Biochemist: The target is a Halobacteria protein containing a type IV restriction endonuclease Mrr domain: MSTQAKAGEMLVGAYHKFIGDCDFVTYQKTSLDTQTEVDVVGVDLDGEQEIYACEVVTHLGGMGYGSYQENRDRLERKFKRAEKLVTTEYDTAGTYTFQLWSLNTPKGLVTPLSELADEFEDDTGYELELVMNDDYTERIQDLRDLASSKNAQTNDLAFRFLQIFENLS

The starting design is a 73-residue minibinder: VSEELYEQVEILVEIALLAYLGSRDEIEAMSPKARRVVAEFFSDESPEEQDQLYRLFAAVLEQFEREARRRRR

Structure prediction before any mutation:
Amino acid sequence: MSTQAKAGEMLVGAYHKFIGDCDFVTYQKTSLDTQTEVDVVGVDLDGEQEIYACEVVTHLGGMGYGSYQENRDRLERKFKRAEKLVTTEYDTAGTYTFQLWSLNTPKGLVTPLSELADEFEDDTGYELELVMNDDYTERIQDLRDLASSKNAQTNDLAFRFLQIFENLS
Amino acid sequence: VSEELYEQVEILVEIALLAYLGSRDEIEAMSPKARRVVAEFFSDESPEEQDQLYRLFAAVLEQFEREARRRRR
């Protein structure tokens, strides 16, 4: 059993806590069927419940191993399992949004993943957001900007790191 | 330096890399910031221990930067 979330997951969790206004975030969410694990689940209780289910690429080199088709197929399976897990575990939610977060996505994989996102929405009715490359950087920059302006101590490890690092001259 | 502290340093370095490499073409010298980050995160540790943790931070950062350059080529 993993006892600690990975750094990339911690950053995405901090984004959902502080930018996305999620009331809480769970890391490495598993079902009773221990075969399914979702990297980050954000829960926004405000208004209709919103559930964010995130897969996070934690390698600095991104999704560079194996063929593009193999990577696309692997992610398809992950999101199908994630959809089953969160719609079962949070069965009273008003909406579910699925996300892929990746700092480095090869250009040749961008189109296959866009097609996957379209197919996922057609099949499930739920959005699959691709937070890749510049989109990743822009969202993380928003988090860094917030951390720069917020002086109050927080107990989130990733956000506290950003607060410290951004406020050093 | 306990195993717990080593793990925390590795996580902090990874957070730094993920948060800053995409926003900048390359990481500016992190060494000055690393020492101050260690001083704040590990303020309860002795100055000697903080120096050891700083040196670990710098070493782990160098290792990750080498690995990242290798993968991009």
């Amino acid at each position: 059993m993993s006892t600690q979330a990975k750094a990339g997951e911690m950053l995405v969790g901090a984004y959902h806590k502080f930018i996305g206004d999620c009331d809480f975030v769970t890391y490495q969410k598993t079902s009773l069927d221990t075969q399914t694990e979702v990297d980050v689940v954000g829960v926004d209780l405000d208004g209709e419940q919103e559930i964010y289910a995130c897969e996070v690429v934690t390698h600095l080199g991104g999704m560079g191993y194996g063929s593009y088709q193999e990577n696309r197929d692997r992610l398809e399976r992950k999101f199908k399992r994630a959809e089953k897990l969160v719609t079962t575990e949070y069965d009273t939610a008003g909406t579910y949004t699925f996300q892929l977060w990746s700092l480095n996505t090869p250009k040749g994989l961008v189109t296959p993943l866009s097609e996957l996102a379209d197919e996922f929405e057609d099949d499930t009715g739920y959005e699959l957001e691709l937070v890749m490359n510049d989109d990743y950087t822009e969202r993380i920059q928003d988090l860094r900007d917030l951390a720069s302006s917020k002086n109050a101590q927080t107990n989130d490890l990733a956000f506290r790191f950003l607060q410290i690092f951004e406020n050093l001259s | 330096v306990s195993e717990e502290l080593y793990e925390q340093v590795e996580i902090l370095v990874e957070i730094a890399l993920l948060a800053y490499l995409g926003s900048r073409d390359e990481i500016e010298a992190m060494s000055p910031k690393a020492r101050r980050v260690v001083a704040e995160f590990f303020s309860d540790e002795s100055p000697e221990e903080q120096d050891q943790l700083y040196r670990l931070f710098a070493a782990v950062l160098e290792q990750f930067e080498r690995e990242a350059r290798r993968r991009r080529r």

Where do they meet?

Structural biologist: Mainly the binder's first and third helices lie against the target's N-terminal helix, its Leu60 loop and its C-terminal helix, around Phe161 and Phe165. Every structure and change in binding here is predicted, not measured. Each candidate is compared with the reference, the best design so far.

Biochemist: In binder helix 1, Leu12 packs against target Leu157 and Phe161, while Glu14 grazes target Ala7. Tighter or looser binding after L12K+E14M?

Structural biologist: Looser, by prediction, with no reliable pose. Burying lysine's charge against hydrophobic residues may be costly, but the two substitutions can't be separated.

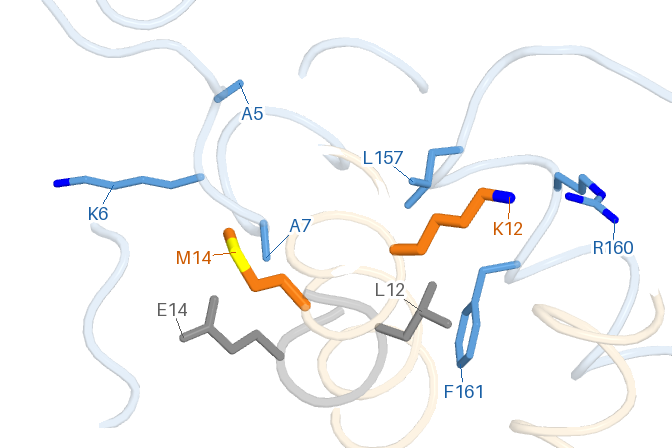
L12K+E14M laid onto the starting pose near target Ala7, Leu157 and Phe161, with old side chains gray, new ones orange and target residues blue. Each close-up shows one of several predicted models, with close polar atoms joined by dashes; the discussion ignores those that don't recur across predictions.

Biochemist: Lys33, in binder helix 3, rests on target Phe165 and Leu168. What is the expected effect of K33Q?

Structural biologist: It should enhance binding, and it becomes the reference. Gln33 touches target Ser169 instead, and binder Val37 gains target Ile164. A neutral side chain may suit this hydrophobic edge better.

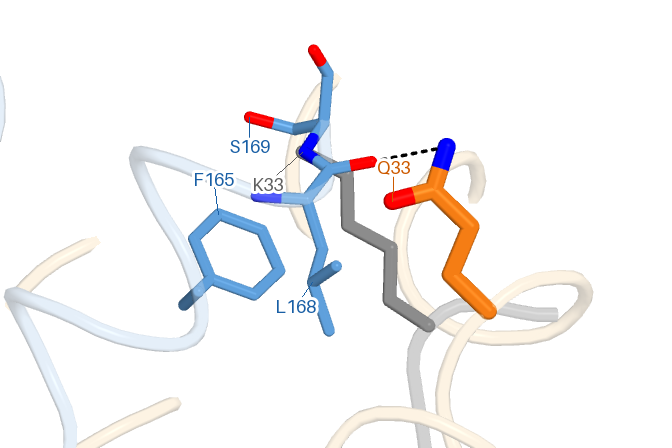
K33Q beside target Phe165, Leu168 and Ser169.

Biochemist: The binder's loop residue Gly22 has no steady target contact. Would G22H bind more weakly or more strongly?

Structural biologist: Probably neither; the predictions are roughly equal, so Gly22 stays. His22 reaches target Thr137, but binder Leu21 loses target Leu103, perhaps offsetting the gain.

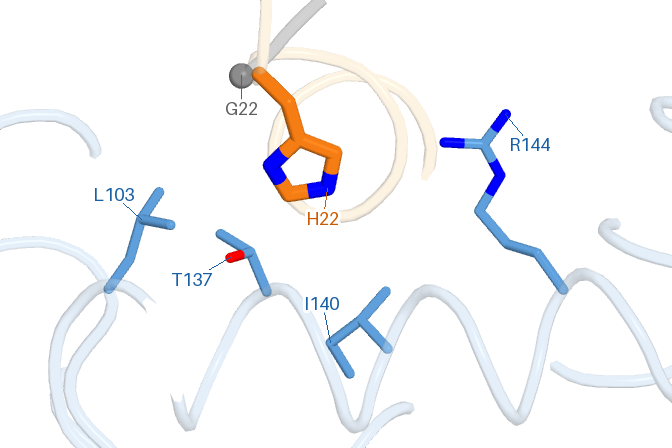
G22H with target Leu103, Thr137, Ile140 and Arg144.

Biochemist: Phe41, in binder helix 3, packs against target Leu157, Arg160, Phe161 and Ile164, and its backbone hydrogen-bonds to Arg160. Does F41L enhance binding?

Structural biologist: No, predicted binding is essentially unaltered. Leucine gives up Leu157 and the hydrogen bond but keeps the remaining packing, so a ring seems dispensable.

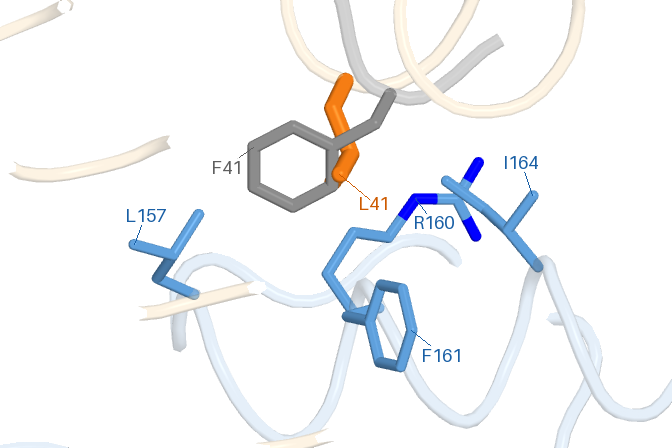
F41L among target Leu157, Arg160, Phe161 and Ile164.

Biochemist: Next door, binder Glu40 lies against target Ile164. Does E40K bind less well than the reference?

Structural biologist: No, just as well in the prediction. Lysine also touches Ile164, suggesting that the side chain's carbon stem matters more than its charge.

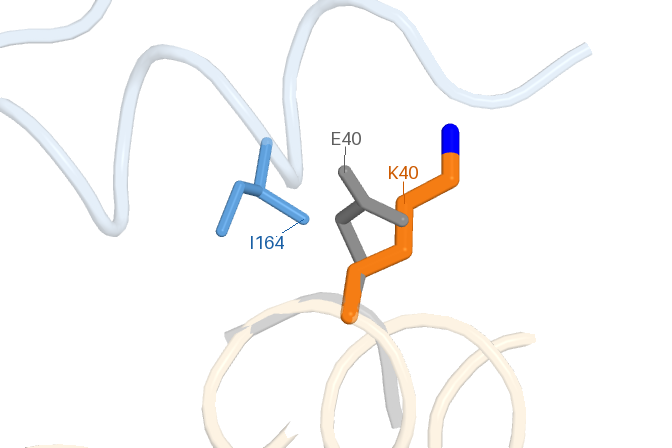
E40K beside target Ile164.

Biochemist: Back to binder Leu12, on target Leu157 and Phe161. Tighter or looser after L12Y?

Structural biologist: Far looser, as modelled, and no convincing pose emerges. Tyrosine is bulkier and carries a hydroxyl. Together with the lysine candidate, that suggests a snug spot that dislikes polar groups.

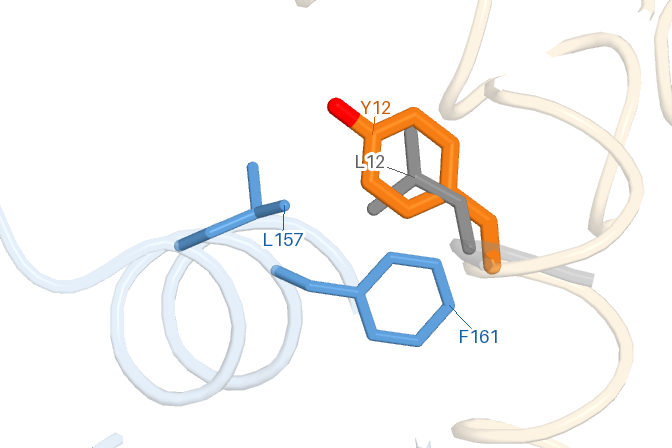
L12Y with target Leu157 and Phe161.

Biochemist: What should F41W do, given binder Phe41's place among target Leu157, Arg160, Phe161 and Ile164?

Structural biologist: It is expected to diminish binding greatly, leaving the pose uncertain. Since leucine is tolerated, the likely problem is that tryptophan is too large.

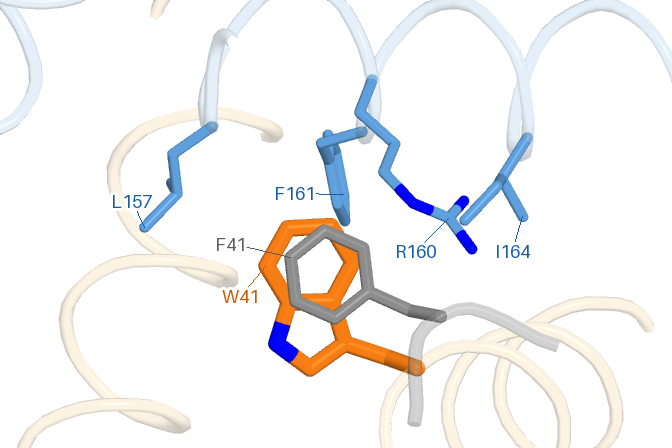
F41W with target Leu157, Arg160, Phe161 and Ile164.

Biochemist: The binder's loop residue Tyr20 packs against target Arg144, Leu162 and Phe165 and hydrogen-bonds to Glu166. Binder Arg36, in helix 3, touches target Leu168. Is Y20P+R36E weaker or stronger?

Structural biologist: Much weaker, the prediction says, with no dependable pose. Proline could distort the loop, and glutamate reverses a charge. Either might be responsible.

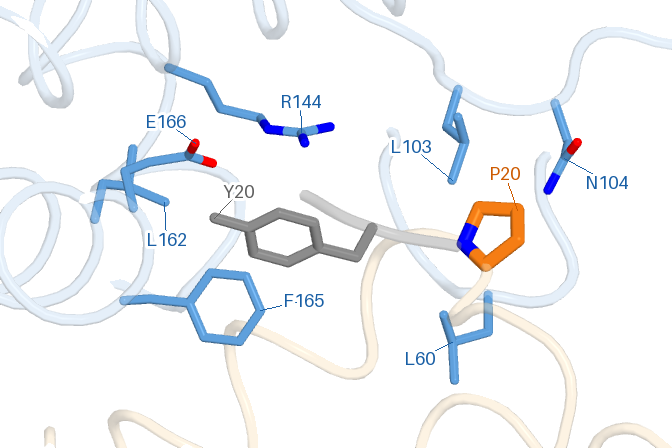
Y20P laid onto the reference pose near target Arg144, Leu162, Phe165 and Glu166.

Biochemist: Val37, in binder helix 3, contacts target Phe161, Ile164, Phe165 and Leu168. Is binding enhanced by V37A?

Structural biologist: No, it is computed to be essentially unchanged. Alanine keeps only Phe165, and binder helix 1 loses some packing on target Leu157 and Phe161. The contacts don't explain that tolerance.

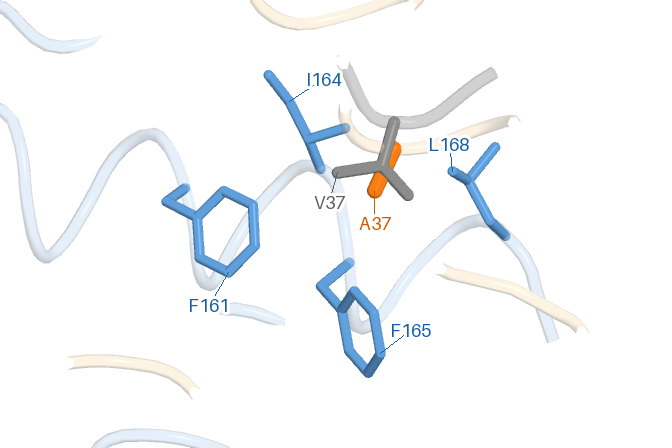
V37A facing target Phe161, Ile164, Phe165 and Leu168.

Biochemist: Binder Val37 and Phe41 share target Phe161 and Ile164. Does V37I+F41L bind less well?

Structural biologist: No, about equally well by prediction, so the reference still carries only K33Q. Ile37 touches target Phe161 and Leu168, while Leu41 holds Arg160, Phe161 and Ile164. Enlarging one side chain while shrinking its neighbor may balance out.

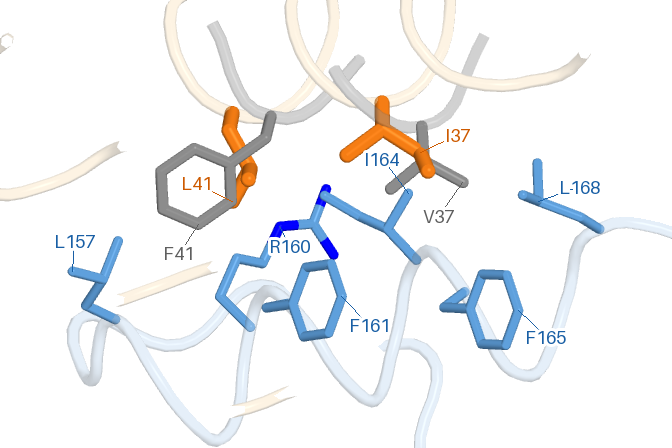
V37I+F41L along target Leu157, Arg160, Phe161, Ile164, Phe165 and Leu168.

Biochemist: Binder Phe42, in the loop after helix 3, makes no steady target contact. Tighter or looser after F42Q?

Structural biologist: Predicted to be far looser, without a trustworthy pose. Interface contacts can't account for it; the ring may support the binder's own core.

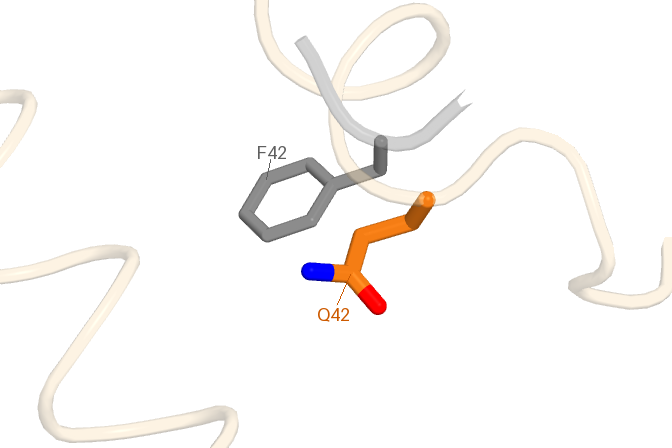
F42Q, with no target residue close enough to be drawn.

Biochemist: Phe57, in binder helix 4, just brushes target Phe161. What do you expect from F57M?

Structural biologist: Diminished binding, by prediction. Met57 has no steady target contact, and binder Gln33 and Val37 lose target Ser169 and Ile164, respectively. The rigid ring may brace helix 3 better than flexible methionine.

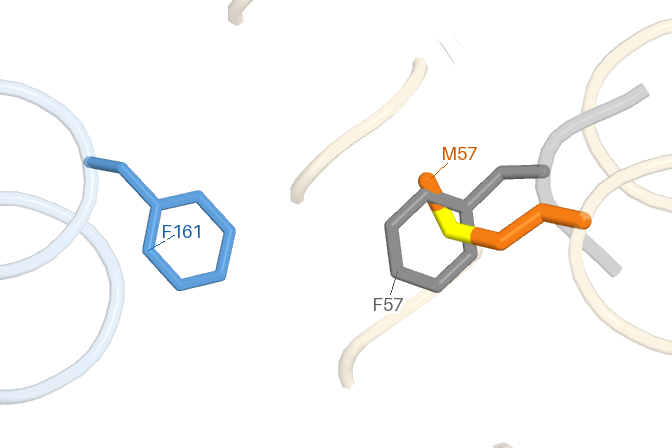
F57M near target Phe161.

Biochemist: Val13, in binder helix 1, has no lasting contact with the target. Would V13A be weaker or stronger?

Structural biologist: Stronger, the model indicates, so it joins K33Q in the reference. Ala13 doesn't engage the target either. Binder Glu7 gains a salt bridge to target Lys6, while binder Glu26 loses one to target Arg144. Alanine favors helices more than valine does, so the benefit may be internal.

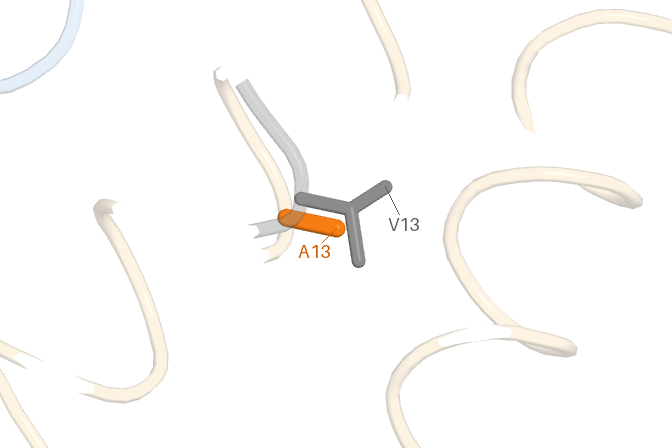
V13A, with no target residue near enough to be shown.

Biochemist: Gln8, on that same helix, packs against target Leu157. Does Q8E enhance binding?

Structural biologist: No, predicted binding is greatly diminished. Glu8 still touches Leu157, and binder Glu14 gains target Thr3 and Gln4, but binder Phe41 loses its backbone hydrogen bond to target Arg160. The shape hardly changes, so a charge beside leucine is the likely cost.

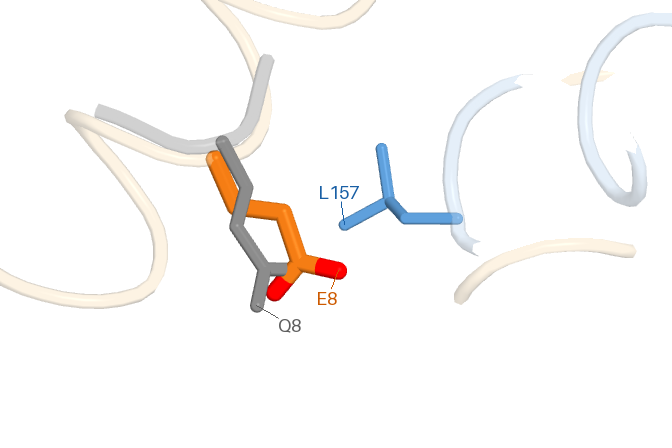
Q8E against target Leu157.

Biochemist: Binder Val37 still sits on target Phe161, Ile164, Phe165 and Leu168. Does V37I alone bind less well?

Structural biologist: Yes, less well in the prediction. Isoleucine keeps only the phenylalanines, and binder Ala19 and Arg36 lose hydrogen bonds to target Arg144 and Leu168, respectively. It may crowd Phe41, which would fit its being tolerated beside Leu41, although that candidate also lacked V13A.

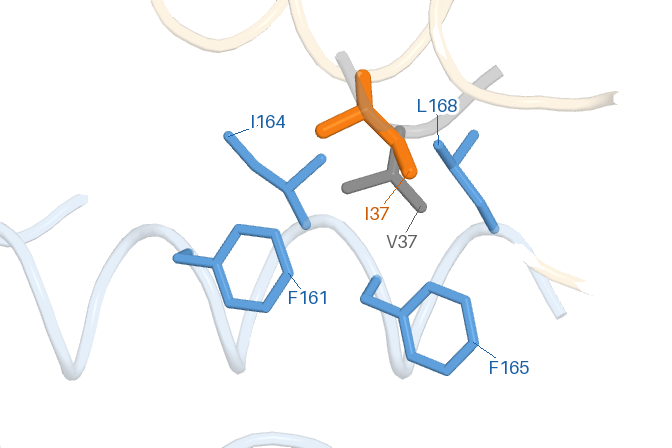
V37I with target Phe161, Ile164, Phe165 and Leu168.

Biochemist: In the binder's loop, Tyr20 contacts target Arg144, Leu162, Phe165 and Glu166, while Gly22 has no steady partner. Tighter or looser after Y20N+G22F?

Structural biologist: Far tighter, as predicted, and both substitutions enter the reference. Asn20's backbone hydrogen-bonds to target Arg144, Phe22 packs against target Phe165, and binder Leu21 gains target Arg144 and Phe161. The loop seems to resettle with Leu21 on the hydrophobic surface, but this candidate can't apportion the credit.

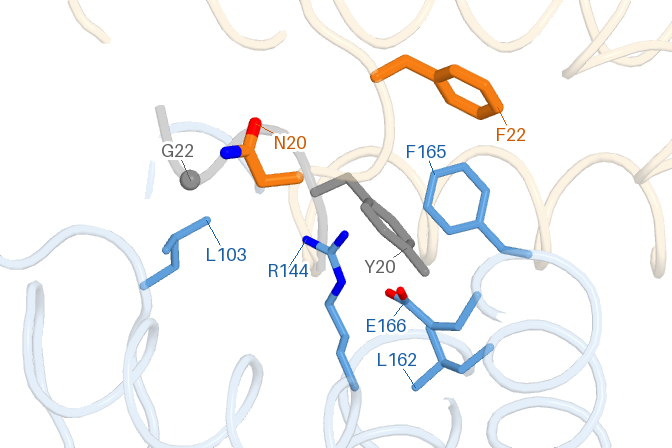
Y20N+G22F with target Leu103, Arg144, Leu162, Phe165 and Glu166.

Biochemist: Binder Asn20 now has that backbone bond to target Arg144. What is the expected effect of N20Y, keeping Phe22?

Structural biologist: It is expected to diminish binding sharply. Tyrosine recovers its old contacts, including the hydrogen bond to target Glu166, but binder Leu21 loses target Arg144 and binder Glu14 loses target Ala7 and Leu60. So Asn20 matters when Phe22 is present, perhaps by leaving room for Leu21.

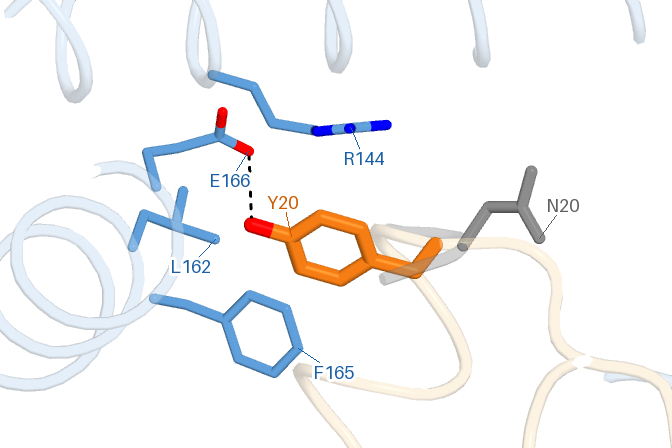
N20Y with target Arg144, Leu162, Phe165 and Glu166.

Biochemist: Binder Arg36 now only skims target Leu168, and Glu65, in binder helix 4, has no steady target contact. Is R36E+E65I weaker or stronger?

Structural biologist: Weaker, according to the prediction. Glu36 still skims Leu168 and Ile65 makes no steady contact, so the interface offers no explanation. Altered charge or helix stability could be involved, and neither substitution can be blamed alone.

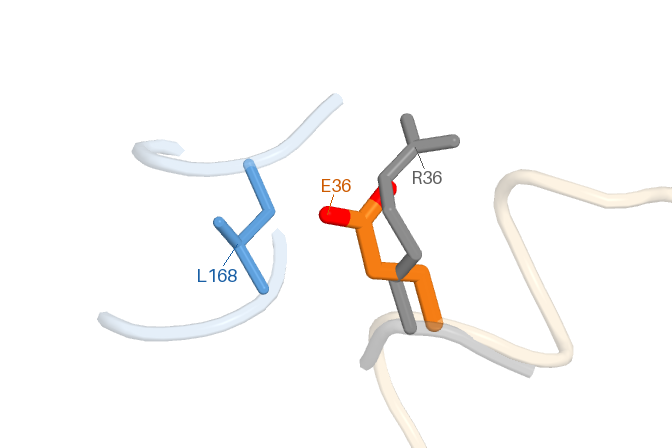
R36E beside target Leu168.

Biochemist: Which design comes out best overall?

Structural biologist: The one with V13A+Y20N+G22F+K33Q, predicted to bind far better than the start, with a confidently modelled interface: VSEELYEQVEILAEIALLANLFSRDEIEAMSPQARRVVAEFFSDESPEEQDQLYRLFAAVLEQFEREARRRRR

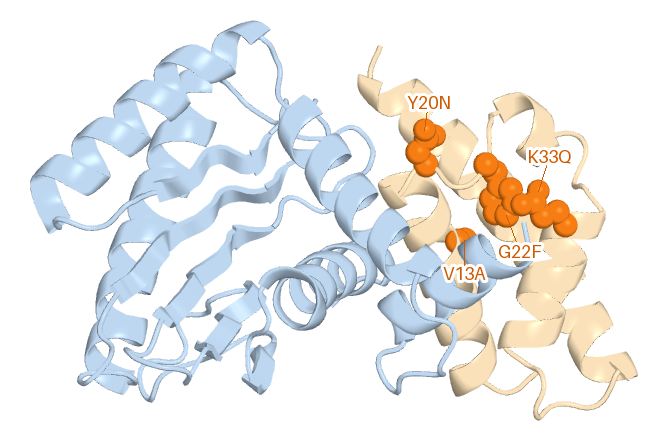
The whole final complex, with the target pale blue, the binder pale orange and side chains that differ from the start as orange spheres.

Biochemist: So what does this target want from a binder?

Structural biologist: The predictions favor hydrophobic side chains of the right size. From binder helix 1, Leu12 and Ile15 meet target Phe161, Ile11 meets the N-terminal helix, and Leu17 and Leu18 meet Leu60, though of these only Leu12 is varied. From helix 3, positions 37 and 41 cover the target's C-terminal helix, with valine or alanine at 37 and phenylalanine or leucine at 41.

In the binder's loop, they favor Asn20 with Phe22, an arrangement in which the backbone bonds to target Arg144 and Leu21 lies on target Phe161, Leu162 and Phe165. At the edges they prefer neutral glutamine at binder positions 8 and 33, while 40 accepts either charge. Behind the interface, they favor Ala13 and keeping Phe42 and Phe57.

They argue against tyrosine at binder position 12, tryptophan at 41, glutamate at 8, isoleucine at 37 beside Phe41, and tyrosine at 20 alongside Phe22. Fit appears to count for more than bulk or added contacts.